A tryptophan in a loop between helices is the most distinctive residue of this site on bacterial glutamate racemase, the enzyme that supplies D-glutamate for the cell wall. Around it lie aliphatic side chains, several glutamates and a few basic residues. The binder is a 115-residue nanobody. All structures and outcomes here come from structure prediction, and no binding has been measured.

Target sequence: MNNNSIGVFDSGLGGLTVLKEITSILPSENIVYFGDTARVPYGSRSKETVIKYTFQAINFLISKGVKAIVIACNTATARSLELAQAKYDIPIIGVIEAGARTAAYTTKNKVVGVIGTEGTINSKAYEGEIHKLDDRITIIGKACPLFVPIVEEGWANTEVAELTAKKYLEELQASNIDSLVLGCTHYPLLKKTINKVLEGKISLVNPARETAKDLKDVLTKNNLLNTNADKGGYYKYYVSDIPERFASIGKEFLNREITDIEQVEIQKY

Starting nanobody: QVQLQESGGGLVQAGGSLRLSCAVSGITFSAAIMYWYRQAPGKQRELVAIIFQSAETVYADSAKGRFTISRDNTKNTVYLQMDNLKPEDTAVYYCNASINRVQYWGQGTQVTVSS

In silico complex, binder last:
């Protein structure tokens, strides 16, 4: 029973799609969000750099007294989650286990696509987690590096997005997948465009909702749920770059105003 | 002051080639996504090609296999090489730069393909 905040970390704006699901399932919890907007994109960075950045973000969130941490970023989860769980004593969860579990249970023909950043796809983290549940599942990964800039420029529902999605998804369509994991926090904003390109024939797996459910289970099991509903539901945002730009664009991801936001020198942690 | 200046348009016979250029000033060019659009008389403006900051490219179906977009960050210039031109390619071609969700447009350059 604990009214301390939950820490949510993402490489940038996309983690707000995970935050949205957390606030829906756990409306009484307080949240500290950190978005590493000065150092995005993570998806093309070296493994060592992503681990360093993730540990700085975790150290920052711990300095704010958080009771648990969600690593919303798929790339940071893929590279860093196991090391972070070994190093720190508070509960830390990521997004890939929930996404992998949902994909394994959703597929009927056992052919699953995964789209993500280069870092996520090359790590084989989704393959590893899915195969723990069912090693007969064929997984076809595709790196989609243009999707993040498309979403961040506000073009998720444009011809630009559609043409780019056609380019990236053609191999997966030819491979008889029956489900597709949206393996980046930005990709839920492309859901309409992706469904259009796939002609609605393929189930889309968004890890965000299932990650929020996993968080609830972890908080319950560890007696960390907020005990004072009247003092819950406070959201504080931190970013490593200009707060005004994050607030302006981030309301699109979260579908609400962002008013309590502060810049942080993340490299000091 | 942001400026985008297209050049290289003109009259060409079907099957011919043209190379369009767009010189950009007033923004950090390497941080911009660059586009070519075109607008034929009486028609809506349509996307032709995109080149991202990474130099990765995307083409409209009408341009695939015939047009090539490229960029030179040392000259702050984006190019459109147009090969095997057809009368249907006749249009005003516009350069566009997008950075931080702000779009900037050039004045356009006329391309006319005679049959």

Numbering runs sequentially along each chain and follows no antibody scheme. In the starting model, the nanobody's CDR2 lies along the target's helices from Leu146 to Tyr168, and framework Leu47 meets the target's Glu159 and Val160. Tyr35 of CDR1 rests against the target's Trp155, while CDR3 reaches toward its Glu153 and Glu252. Each variant is built on the best design so far and compared with it.

The first variant changes Glu56 to Leu in CDR2, and it is predicted to destabilize the complex. Glu56 lies against the target's Leu146, forms a salt bridge with Lys167 and hydrogen bonds to Tyr168. Leucine could suit Leu146 but can make neither polar interaction, which may be why the variant cannot be placed reliably on the target.

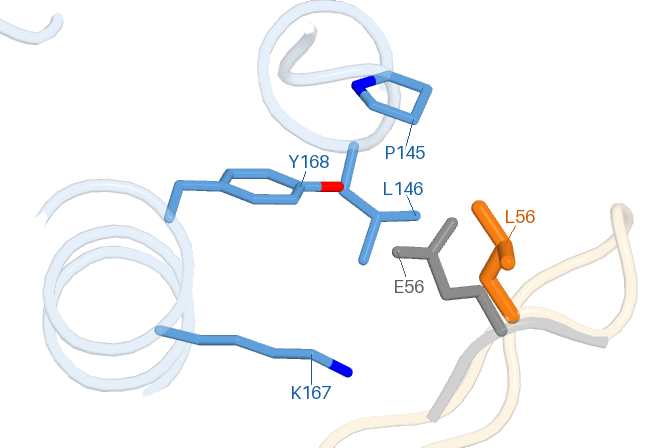
Glu56 to Leu beside the target's Leu146, Lys167 and Tyr168, with the old side chain in gray, the new one in orange and target residues in blue. These views use one predicted model apiece and draw its polar contacts as dashes; the text follows the consensus of the predictions, so the two can differ.

With Ser98 to Met in CDR3, computed binding goes down sharply. The serine hydrogen bonds to the target's Glu153 and sits against Trp155. Methionine gives up the hydroxyl and needs more room, which this design may be unable to provide. The prediction yields no dependable binding mode in which to check that.

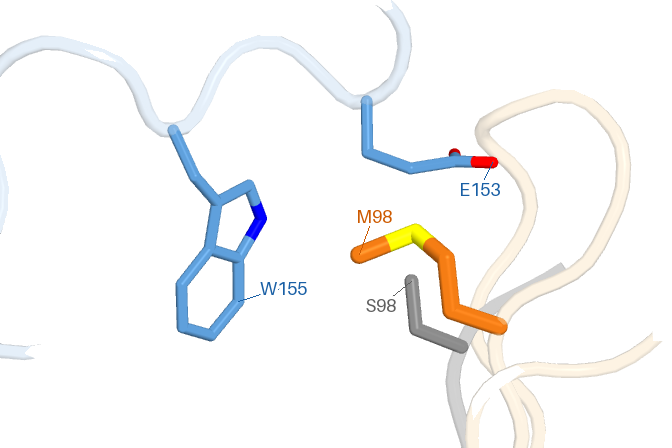
Ser98 to Met, with the target's Glu153 and Trp155.

Pairing Glu56 to Asn in CDR2 with Gln103 to Leu in CDR3 is expected to reduce affinity greatly. Asparagine is polar, but it is shorter than glutamate and has no charge to offer the target's Lys167. Gln103 only grazes the target's Trp155. The variant's placement is uncertain and the two edits cannot be separated, although both replacements of Glu56 are consistent with its charge helping the starting design.

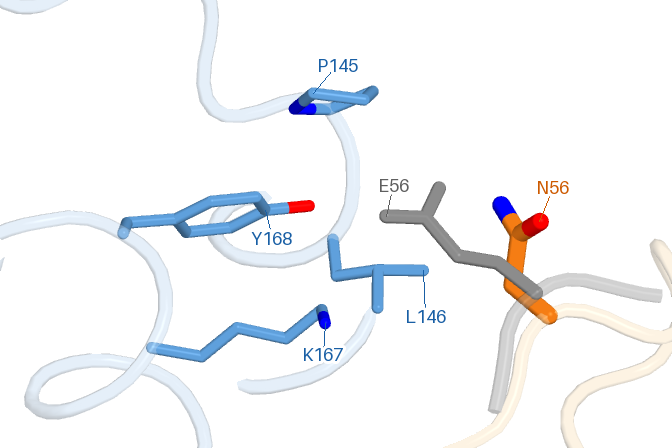
Glu56 to Asn near the target's Leu146, Lys167 and Tyr168.

Next come Ile33 to Phe in CDR1 and Ile99 to Ser in CDR3, and the modelled interface improves. Ile33 only brushes the target's Glu153 and Trp155, whereas the larger phenylalanine settles against Pro149 and Glu153. Aromatic rings often sit well against proline. Ile99 has little contact with Glu153, but in the variant both Ser99 and the neighbouring Asn100 make backbone hydrogen bonds to that target residue.

Either edit, or both, could be responsible. The gain comes even though the nanobody's Glu56 loses its bonds to Lys167 and Tyr168, so those are not needed in every design. Phe33 and Ser99 are carried forward.

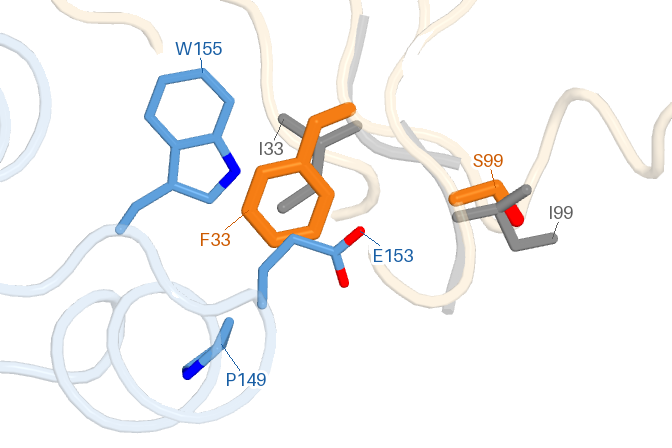
Ile33 to Phe and Ile99 to Ser, with the target's Pro149, Glu153 and Trp155.

Changing Val58 to Thr in CDR2 is predicted to destabilize the complex. Valine lies against the target's Leu163. Threonine, nearly the same shape, keeps that contact and adds a hydrogen bond to the target's Thr164. A plausible reading is that the new bond does not repay the cost of taking a hydroxyl out of water and placing it beside a hydrophobic side chain.

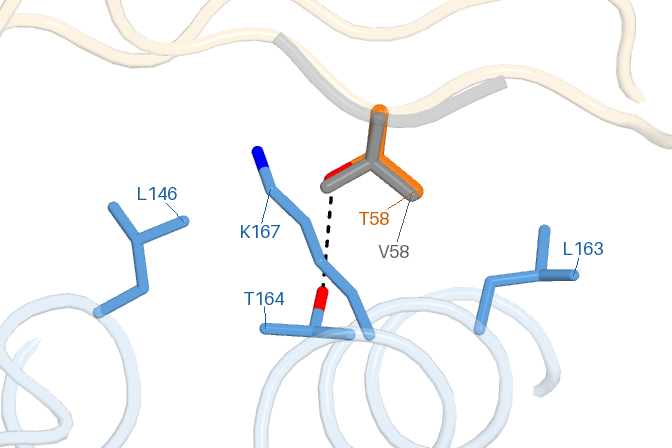
Val58 to Thr among the target's Leu146, Leu163, Thr164 and Lys167.

When CDR2 carries Phe52 to Leu, the modelled interface deteriorates badly. The phenylalanine ring covers the target's Leu146 and Ile150, and without it the prediction no longer settles on a trustworthy pose. Leucine is also hydrophobic, so the loss probably concerns size and shape: a smaller, branched side chain may not span the patch as a flat ring does.

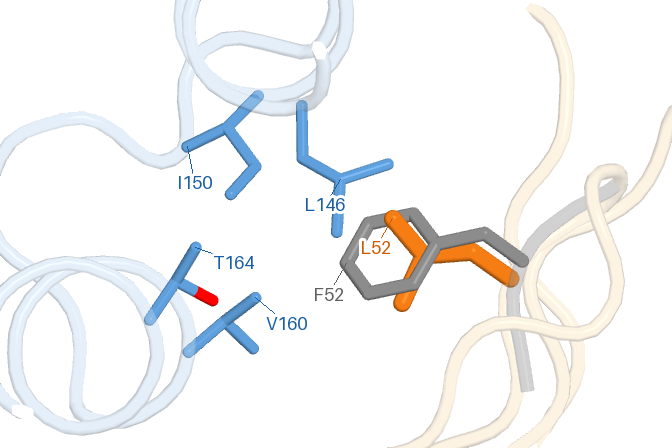
Phe52 to Leu, facing the target's Leu146, Ile150, Val160 and Thr164.

At the same position, Phe52 to Lys sends computed binding far down. Again no reliable complex emerges. Lysine lacks the ring's broad face, as leucine does, and would also bring a charge toward the target's Leu146 and Ile150, which cannot compensate for it.

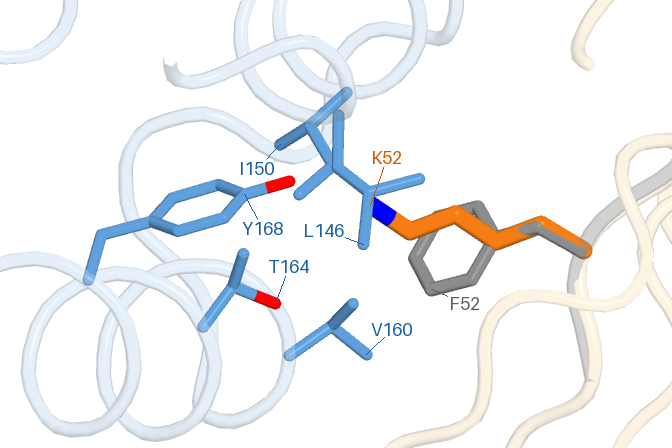
Phe52 to Lys, laid onto the earlier design's pose, with the target's Leu146, Ile150, Val160 and Tyr168.

Phe33 to Pro in CDR1 is expected to cause a large drop in affinity. The edit removes the ring that lies on the target's Pro149 and Glu153, and leaves the docking uncertain. Since the starting design docks with isoleucine here, losing the ring is unlikely to be the whole story. Proline also restricts the backbone and lacks an amide hydrogen, so it may distort CDR1.

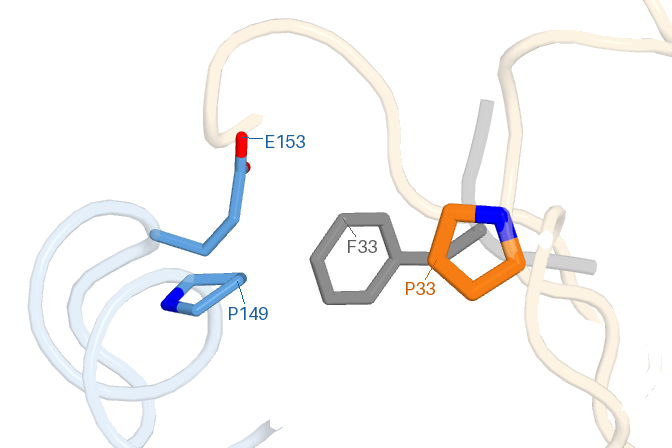
Phe33 to Pro beside the target's Pro149 and Glu153.

A variant with two CDR3 edits, Ser98 to Gln and Arg101 to Glu, is predicted to destabilize the complex severely. Ser98 hydrogen bonds to the target's Glu153. Arg101 hydrogen bonds to the target backbone at Val151 and Glu152, makes a backbone hydrogen bond with Glu153, lies along Glu153 and Ile249, and forms a salt bridge with Glu252. Glutamate would put a negative charge into this acidic corner, so repulsion is a likely contributor. With no credible pose and a second edit present, that remains an inference.

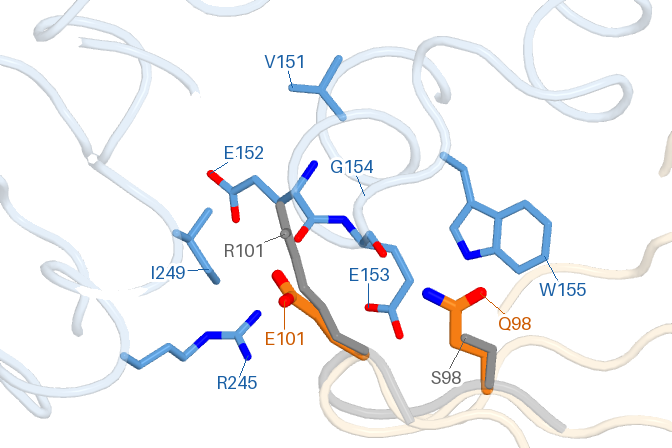
Arg101 to Glu and Ser98 to Gln, laid onto the earlier design's pose, with target residues including Glu152, Glu153, Trp155 and Ile249.

Computed binding goes down when Phe33 to Ile in CDR1 is combined with Asn100 to Asp in CDR3. The restored isoleucine only skims the target's Pro149 and Glu153, where the ring makes firm contact. Asp100 gains a salt bridge with the target's Arg245, but the backbone hydrogen bond from this position to Glu153 disappears. The result fits a useful role for Phe33 without isolating it, and shows that a variant can gain a salt bridge and still fare worse.

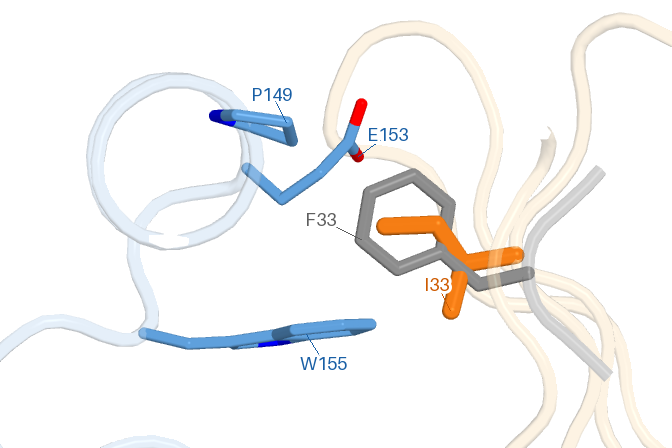
Phe33 to Ile, with the target's Pro149, Glu153 and Trp155.

Two edits in CDR2, Phe52 to Met and Tyr59 to Phe, make the modelled interface deteriorate steeply. Tyr59 has only marginal contact with the target's Leu163, while Phe52 covers Leu146 and Ile150. The variant has no convincing placement. Removing the tyrosine hydroxyl may contribute, but methionine joins leucine and lysine in suggesting that a non-aromatic side chain is a poor substitute for the ring at 52.

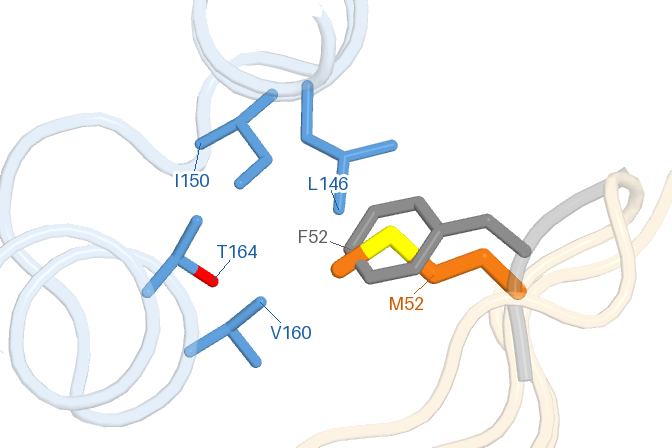
Phe52 to Met near the target's Leu146, Ile150, Val160 and Thr164.

Val58 to Phe in CDR2, together with Arg101 to Tyr in CDR3, is expected to reduce affinity by a wide margin. Phenylalanine may be too bulky for the space valine occupies against the target's Leu163. Tyrosine cannot form arginine's salt bridge with the target's Glu252 and is poorly equipped to reproduce its hydrogen bonds to the target backbone. Either could explain why the prediction fails to dock this variant with confidence.

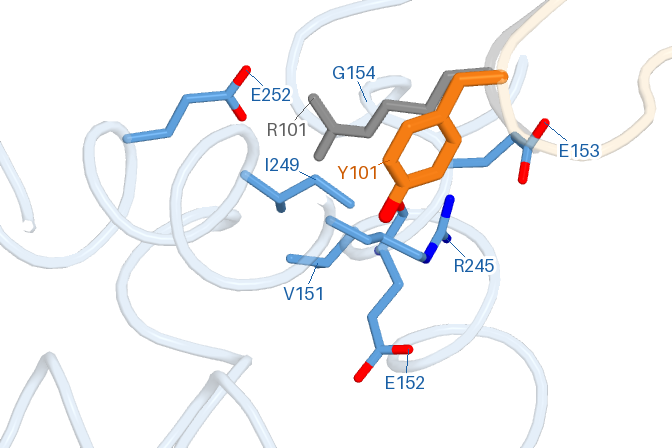
Arg101 to Tyr, laid onto the earlier design's pose, with the target's Val151, Glu152, Glu153, Ile249 and Glu252.

Arg101 to Leu, made alone, is predicted to destabilize the complex strongly. Leucine might preserve some contact with the target's Ile249, but its side chain offers nothing to Glu252 or to the backbone at Val151 and Glu152. No reliable pose remains. This variant isolates the arginine, and together with the glutamate and tyrosine variants it suggests a need for a long, positively charged hydrogen bond donor.

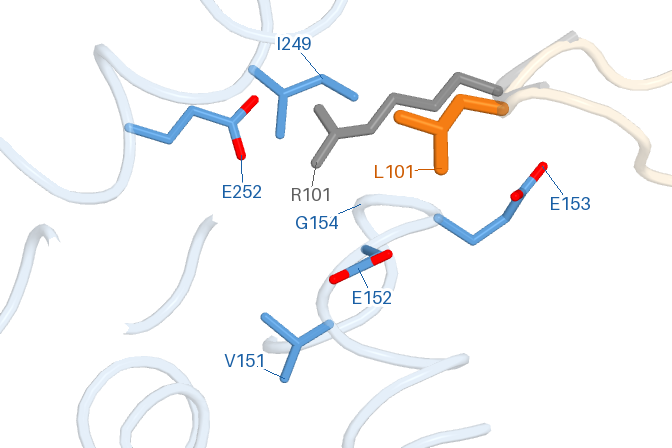
Arg101 to Leu, laid onto the earlier design's pose, with the target's Val151, Glu152, Glu153, Ile249 and Glu252.

Ser98 to Met returns, now alongside Phe33 and Ser99, and computed binding goes up substantially. The serine's hydrogen bond to the target's Glu153 gives way to methionine lying across both Glu153 and Trp155. Flexible, sulfur-containing methionine is a good partner for an indole ring. The nanobody's Ile50 also comes into contact with Trp155, while its Asn100 loses the backbone hydrogen bond to Glu153.

The same edit fares very badly in the starting design, which differs only at positions 33 and 99. Those residues may shift the loops enough to accommodate methionine, though the contacts do not show how. Met98 is carried forward.

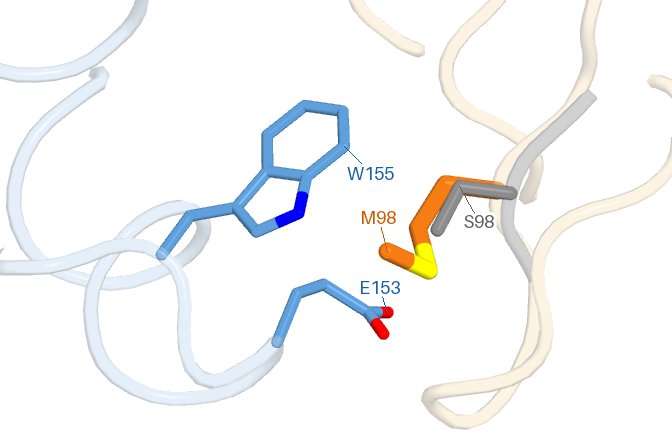
Ser98 to Met in the design carrying Phe33 and Ser99, with the target's Glu153 and Trp155.

With Ile50 to Leu in CDR2, the modelled interface deteriorates markedly. Both side chains touch the target's Trp155 and Val160. Elsewhere, the nanobody's Leu47 gains contact with Val160 and its Val58 loses contact with Thr164. These small shifts do not explain so large a loss. Isoleucine's branching near the backbone may simply fit this spot better.

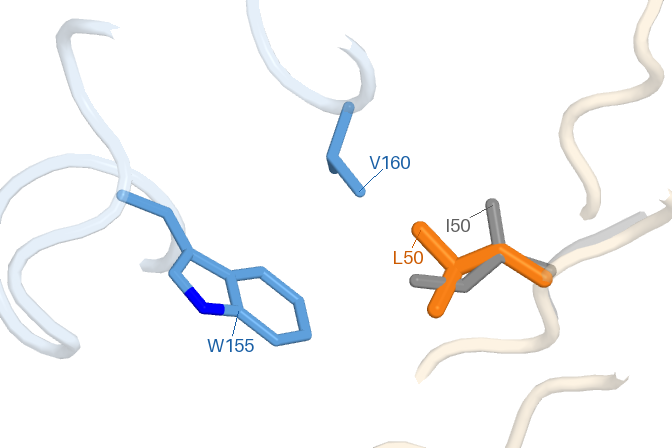
Ile50 to Leu beside the target's Trp155 and Val160.

Replacing Tyr35 in CDR1, with the edit Tyr35 to Val, is expected to enhance affinity. Tyrosine rests on the target's Trp155, whereas valine makes only slight contact with Val160. The gains appear elsewhere: the nanobody's Leu47 and Phe52 meet Val160, and Ile50 meets Leu163. In exchange, Phe33 loses contact with Glu153, Ile50 with Trp155 and Val58 with Thr164. With Met98 already against the tryptophan, removing the bulky tyrosine may let the nanobody seat better on the hydrophobic helix face. Val35 is kept.

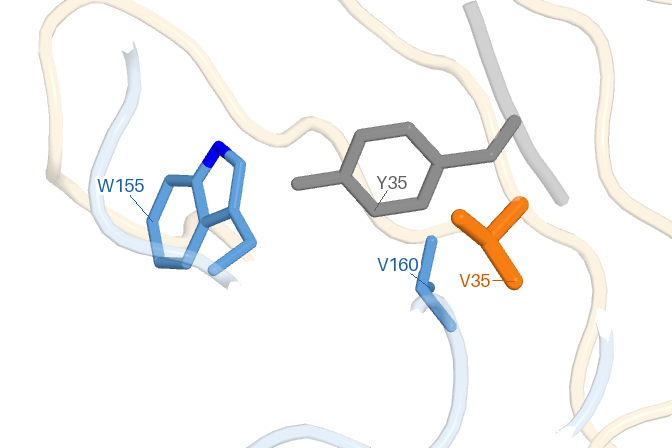
Tyr35 to Val, with the target's Trp155 and Val160.

That last variant is the best design overall. It carries Ile33 to Phe, Tyr35 to Val, Ser98 to Met and Ile99 to Ser. Its interface is predicted with confidence, and its computed binding is far above that of the start.

Final nanobody: QVQLQESGGGLVQAGGSLRLSCAVSGITFSAAFMVWYRQAPGKQRELVAIIFQSAETVYADSAKGRFTISRDNTKNTVYLQMDNLKPEDTAVYYCNAMSNRVQYWGQGTQVTVSS

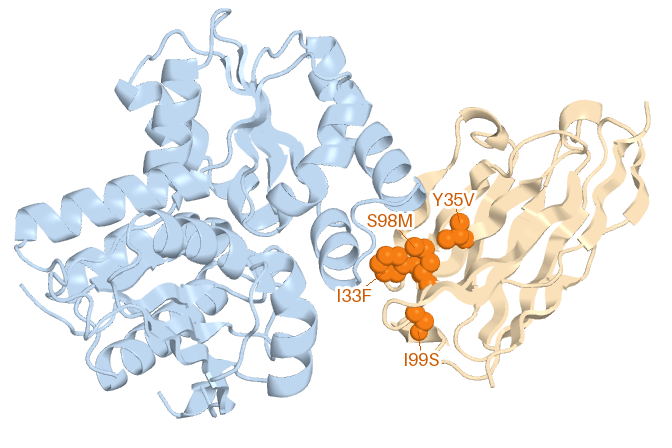
The whole final complex, with the target in pale blue, the nanobody in pale orange and the side chains that differ from the start as orange spheres.

For this target, the predictions favor a closely fitted hydrophobic centre. The binder's Phe52 covers the target's Leu146, Ile150 and Val160, and its Phe33 lies against Pro149, Ile150 and Trp155. Met98 meets Trp155 and Val160, but is favored only in the design that already has Phe33 and Ser99. Aliphatic Leu47, Ile50 and Val58 line the helix carrying the target's Val160 and Leu163, and once Met98 is present, valine at 35 does better than tyrosine.

At the edge, the predictions favor Arg101 on the binder, reaching the target's Glu252 and the backbone of Glu152. The final model also has the binder's Asp61 paired with the target's Lys166, Thr57 making a backbone hydrogen bond to Lys167, Asn100 bonded to Arg245 and Gln103 against Trp155, though no variant tests these alone. Glu56 matters in the starting design, but ends up touching only Leu146.

The edits to avoid, on these predictions, are non-aromatic residues at 52, loss of arginine at 101, proline at 33, leucine at 50 and threonine at 58. An added hydrogen bond or salt bridge is not enough to make a variant better here, and an edit that fares badly in one design can be worth trying again after its neighbours change.